# A helical minibinder on a Caenorhabditis nigoni protein

The surface this binder covers is a largely helical face of a T20D4.11-like domain-containing protein from Caenorhabditis nigoni. Aromatic side chains fill its middle, with charged residues around the rim. The 91-residue minibinder lays its third helix across this face, with its first helix alongside.

Target sequence: MLDSKLLKFSMAIEFPECRDKMESNKTACFENWDPFPDALDEEKDEKKKEELKKDGCKNYFGKDKCLKKFITETCSEKEWQRFHDHFISYGNFFLSCDFKDV

Starting binder: NLNKKKELKKMFLEEMLEEMKEILEELKKDGGSESDIALVEDVINLLERIIKNIDDFSEDTMMVKFAKLEILGFRAALRRDNYIEKRRERQ

Computed backbone of the complex, before any changes:
Amino acid sequence: MLDSKLLKFSMAIEFPECRDKMESNKTACFENWDPFPDALDEEKDEKKKEELKKDGCKNYFGKDKCLKKFITETCSEKEWQRFHDHFISYGNFFLSCDFKDV
Amino acid sequence: NLNKKKELKKMFLEEMLEEMKEILEELKKDGGSESDIALVEDVINLLERIIKNIDDFSEDTMMVKFAKLEILGFRAALRRDNYIEKRRERQ
């Protein structure tokens, strides 16, 4: 998984309408998707920093997994599963998260 | 070994940068929207800053930067694919 898979994943989305609808849909969950904000890196209190990291990992796909609802309703459960598997694979390689149950 | 892990990540980022530069050239050549070009330029700028400074990043900084890169990169790729598909439908 060291190749630039993000571009290949985006091109492999089976429904062109899904790609268009994901960009044109105005849901707050997708627009505000930022699990590890700049505030995490700026936080000097180690206890608060650890809570921000835990929250980011837990809410990797938005609060209450709202991205699952968004992509499933906009496209399909199949496209959600492909999205989930891609970003978990990326996150396992690049992020220090335990993605169990995420 | 931390240095080996950083080098492996840096190699991945350099490959991604090359791909994003190809996307930018394609958008400019084929008349992509200003908003799509700006998004791709933002991803390229973020990538260049990360590659330049990655040796000095803490693990926490890398976590923030890689997460933002993943999300911005996905949006850029999605907009590029939408642009190509819409252009083909009009032609």

All structures and changes in binding here are computed predictions, unconfirmed by measurement. Mutations are always in the binder, and each variant is compared with the baseline, the best design so far.

## The aromatic center and its borders

The first variant is G73Q+R75H. G73 has no steady contact, while R75 hydrogen-bonds to the backbone of target F30. Engagement with the target likely intensifies, and this becomes the baseline. Q73 hydrogen-bonds to the backbone of target S10, and H75 rests against F30. Glutamine may fill space that glycine leaves empty, though either mutation could be responsible.

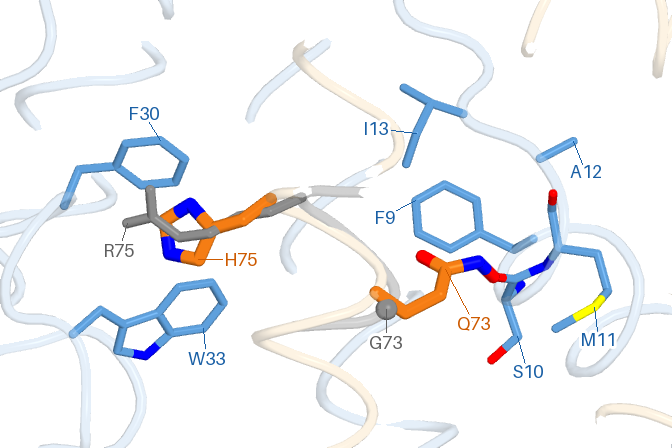
G73Q+R75H near target S10 and F30, with old side chains gray, new ones orange and target residues blue. Only one of the repeated predictions is pictured each time, with dashes for its possible hydrogen bonds; some don't hold up in repeat predictions, and the text doesn't count them.

In K68N+I71Y, the original lysine forms salt bridges with target D34 and D38, and the isoleucine sits against target W33 and P35. This binder is predicted to bind far more weakly than the baseline. N68 manages only a hydrogen bond to D38, and Y71 loses P35. This acidic stretch probably prefers a positive charge, with a compact hydrophobic neighbor.

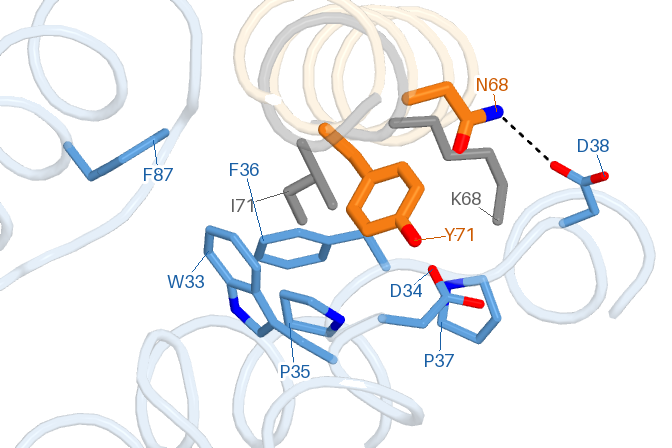
K68N+I71Y beside target W33, D34, P35 and D38.

R79H+D81W alters an arginine touching target E23 and an aspartate paired with target R19. The variant loses predicted affinity. H79 only grazes E23, while W81 spreads over target M11, A12, I13 and P16. The added surface may not repay the lost salt bridge.

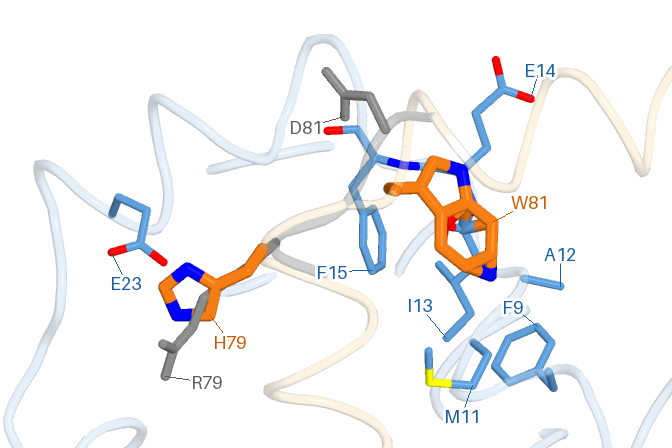
R79H+D81W near target M11, I13 and E23, with the old binder laid onto the new pose.

Next is K9R+L78M. K9 lies against target F93 and F94, and L78 against target R19, M22, E23 and F30. Engagement likely fades. M78 keeps the same neighbors, but R9 loses F93, and binder F74 slips from target I13 and M22. Looser hydrophobic packing is a plausible cause.

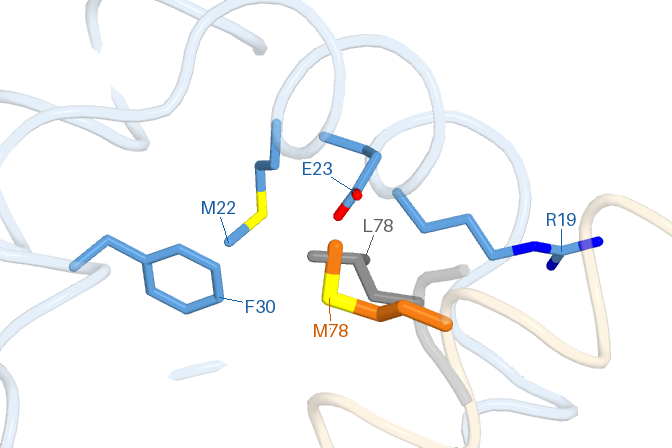
L78M among target R19, M22, E23 and F30.

F74N+D81Y replaces a ring nestled among target I13, M22, F30, F83 and F87, along with the aspartate facing target R19. The model expects weaker binding. N74 touches only target W33 and F87, and Y81 contacts R19 without a salt bridge. A small polar amide probably fills this greasy pocket poorly.

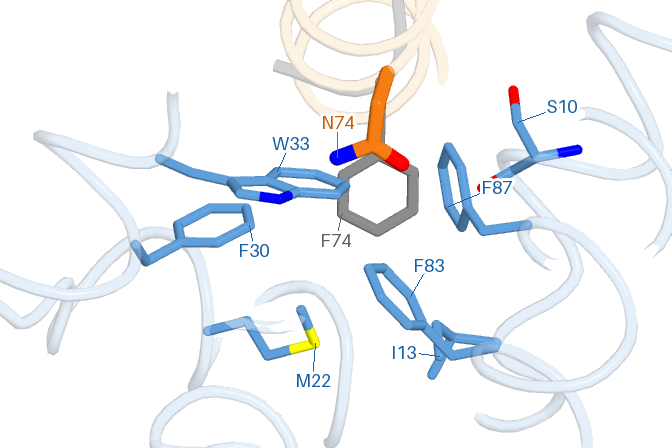
F74N amid target I13, M22, F30, W33, F83 and F87.

## The two ends of the third helix

In L13A+D60E+T61S, the original L13 touches target F94, D60 pairs with target K49 and K53, and T61 hydrogen-bonds to target D41. The variant gains predicted affinity and becomes the baseline. A13 has no steady contact, and S61 keeps the hydrogen bond. E60 touches target L40, retains the K53 salt bridge and no longer sits close to negatively charged target E46. Binder E59 now pairs with K53 too. Better placement of charge may explain the gain, but no mutation is isolated.

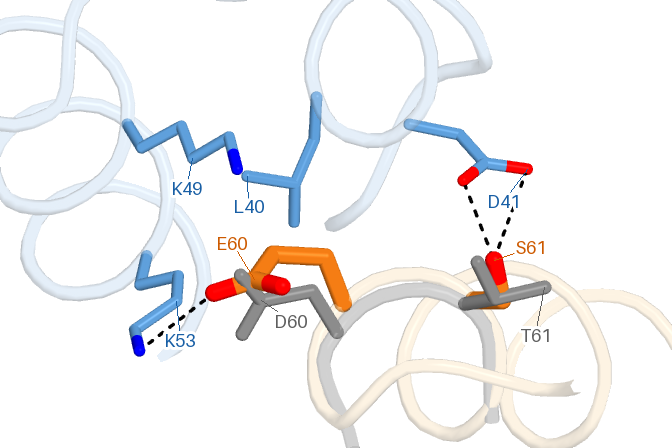
D60E+T61S facing target L40, D41, K49 and K53.

A77Y+L78I changes an alanine with no steady partner and the leucine over target R19, M22 and F30. Engagement likely weakens. Y77 reaches target M11 and A12, while I78 touches E23 and F30 but leaves R19 and M22. The bulky tyrosine may unsettle the neighboring packing.

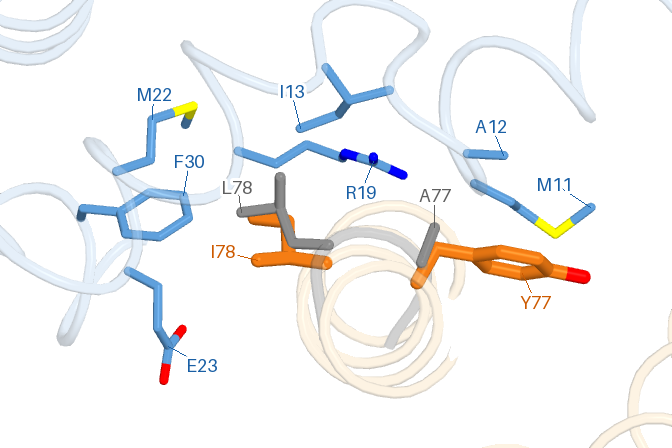
A77Y+L78I near target M11, A12, M22, E23 and F30.

In M16Q+R79I+E85L, the original M16 brushes target L7, R79 forms a salt bridge with target E23, and E85 grazes target P16 and R19. Binding is predicted to be much weaker. The model cannot place this binder reliably, so its contacts offer no explanation. Removing the charge facing E23 is one suspect.

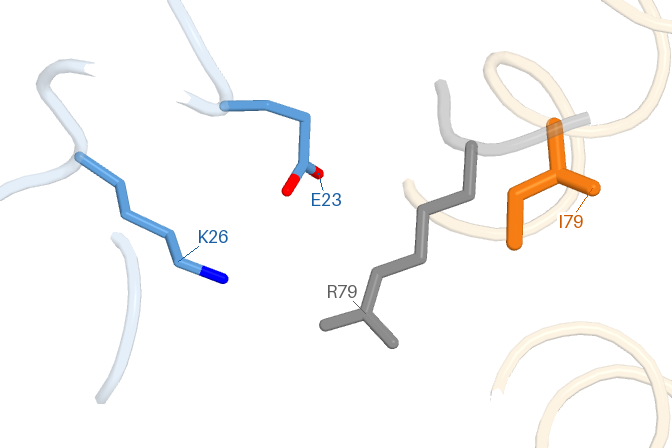
R79I near target E23 and K26, with the variant laid onto the earlier design's pose.

## The flanking helix and the charged rim

K9R+M11E+A67S involves the lysine on target F93 and F94, a methionine with no steady contact, and an alanine against target F36 and L95. Predicted affinity drops. R9 hydrogen-bonds to the F94 backbone but again loses F93, E11 skims target M1 and L2, and S67 loses L95. Binder E59 also parts from target K53. Both arginine and serine may fit these hydrophobic spots less well.

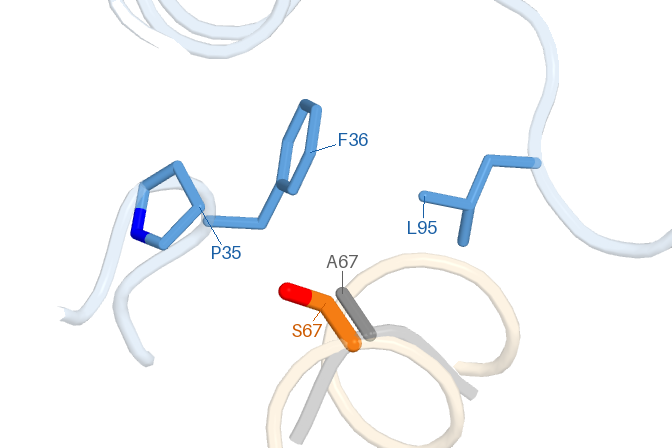
A67S beside target P35, F36 and L95.

In E15W+D81V+N82E, the original E15 touches target L2, D81 touches target R19, and N82 brushes target R19 and D20. Engagement likely falls sharply. Neither W15 nor V81 finds a steady partner. E82 forms a salt bridge with R19, but distant binder E60 loses its own with target K53. The new pair apparently cannot offset these losses.

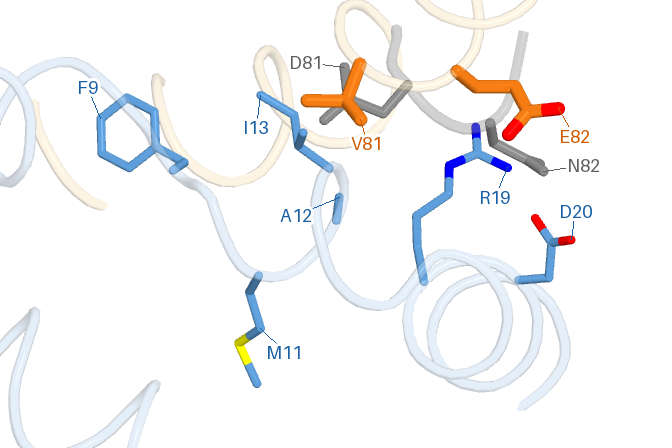
D81V+N82E near target R19 and D20.

L8H+K68L+R80M changes L8, which grazes target L2 and F93, K68, which pairs with target D34 and D38, and R80, which grazes target M11. This binder is expected to bind far more weakly. No dependable bound arrangement emerges, leaving the cause uncertain. Still, leucine cannot form salt bridges, and the earlier variant lacking K68 also suffered badly.

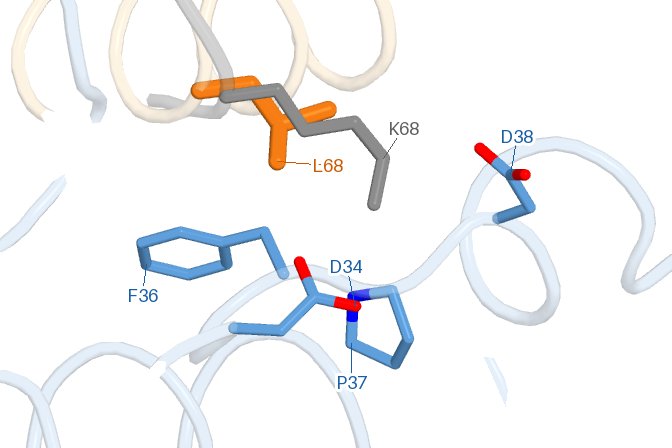
K68L near target D34 and D38, with the variant laid onto the earlier design's pose.

## The middle of the face and its edges

In V64Y+E70R, the original valine sits against target F36, P37 and L40. The glutamate hydrogen-bonds to target S10 and H86 and lies against F87 and Y90. The predicted loss of affinity is large. Y64 leaves P37 and extends to target D41 and K53, while R70 keeps H86 but loses S10. Binder E59 loses its K53 salt bridge. Extra bulk, the charge reversal or both may disturb a close fit.

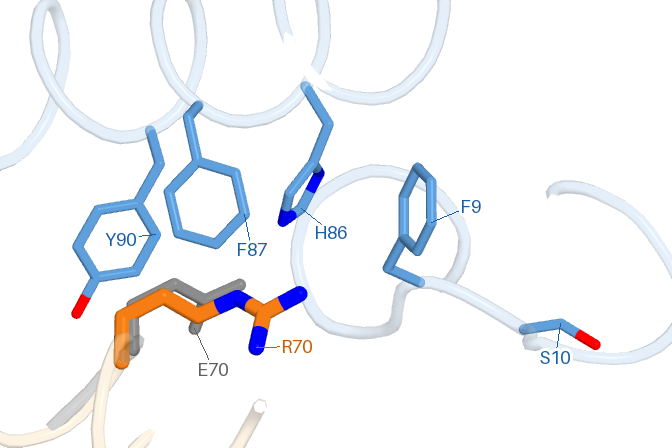
E70R among target S10, H86, F87 and Y90.

F12T+I71Y+R80Y replaces the ring touching target L2, L6, Y90 and F94, the isoleucine on target W33 and P35, and the arginine brushing target M11. Engagement likely fades greatly. T12 reaches only target F93 and F94, Y71 again loses P35, and Y80 has no steady contact. Threonine is probably too small to span the patch, and I71Y may add to the cost.

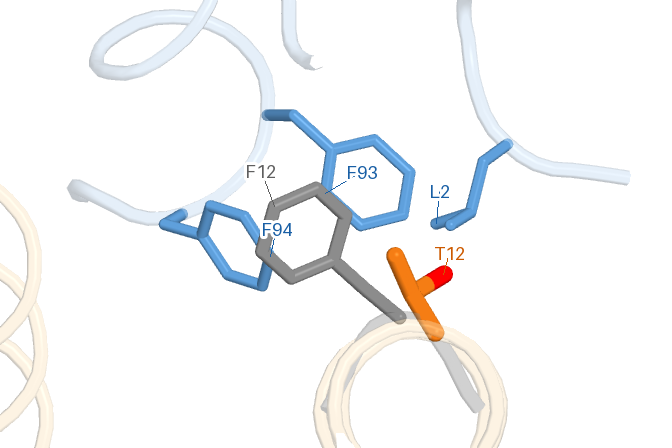
F12T near target L2, F93 and F94, with the old binder laid onto the new pose.

L78I+R88K changes the leucine on target R19, M22 and F30, plus an arginine with no steady partner. Computed binding is about as strong as the baseline's, and the baseline stays. I78 keeps R19 and F30, and K88 remains unengaged. Isoleucine seems tolerable, which points toward A77Y in the earlier loss.

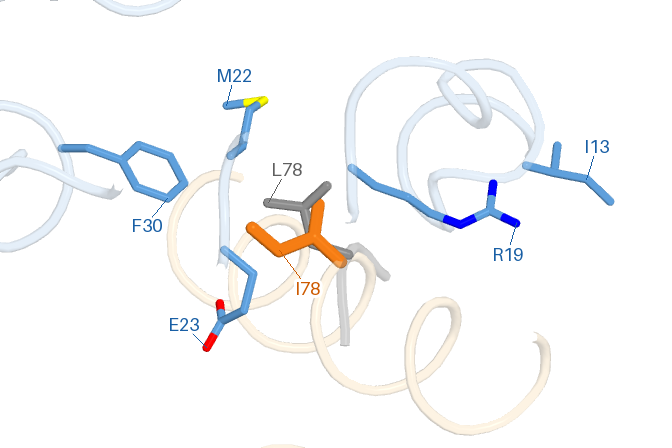
L78I beside target R19, M22 and F30.

In S58D+F74N, the original loop serine grazes target D41, and the phenylalanine sits among target M22, F30, F83 and F87. Predicted affinity falls steeply. The binder shifts, and N74 leaves the pocket to hydrogen-bond with the backbone of target F9. D58 pairs with target K53 but lies near the like charge of D41. Both F74N variants fare worse, suggesting that the ring anchors the helix.

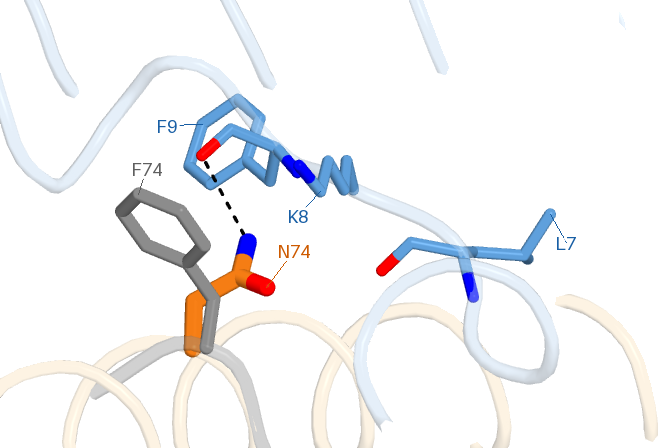
F74N near target L7, K8 and F9, with the old binder laid onto the new pose.

L8P+E19D alters the leucine skimming target L2 and F93 and the glutamate touching target L7. Engagement likely remains steady, and the baseline is kept. P8 still brushes F93, and D19 still touches L7. Proline usually strains a helix, but its position near the start of this one may soften the effect.

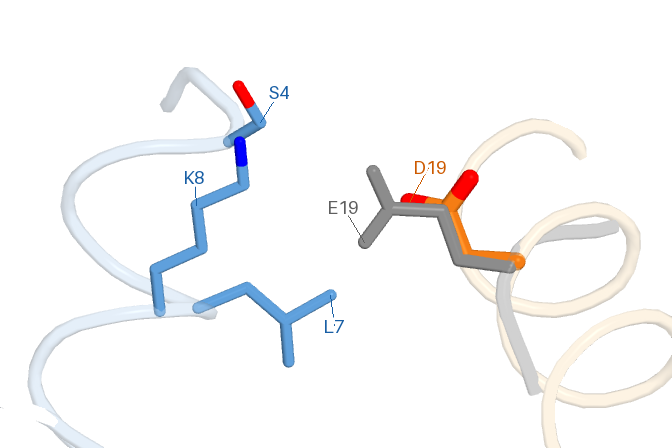
E19D near target S4, L7 and K8.

## What this target wants from a binder

The best design carries G73Q+R75H and L13A+D60E+T61S. It is predicted to bind more strongly than the starting design, with a confidently modelled interface.

Final binder: NLNKKKELKKMFAEEMLEEMKEILEELKKDGGSESDIALVEDVINLLERIIKNIDDFSEESMMVKFAKLEILQFHAALRRDNYIEKRRERQ

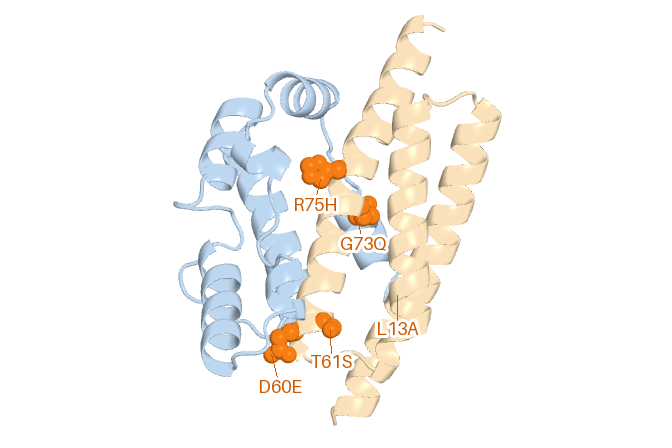
The final complex, with the target pale blue, the binder pale orange and side chains that differ from the start shown as orange spheres.

Because mutations come in groups, preferences at single positions are inferences. The predictions favor large hydrophobic rings at binder F74, in the pocket of target M22, F30, F83 and F87, and at binder F12, against target Y90 and F94. Compact nonpolar side chains suit binder V64, A67 and I71 along the target stretch from W33 to L40. Leucine or isoleucine serves at binder position 78, with Q73 and H75 fitting nearby.

Among polar contacts, the predictions favor binder K68 facing target D34 and D38, binder E59 and E60 facing target K53, and binder S61 hydrogen-bonding to target D41. They also favor keeping binder E70 by target S10 and H86, binder R79 by target E23, binder D81 by target R19, and binder K9 across target F93 and F94.

They disfavor replacing the anchoring rings with small polar residues, putting tyrosine at binder positions 64, 71 or 77, and trading the rim's matched charges for hydrophobic bulk.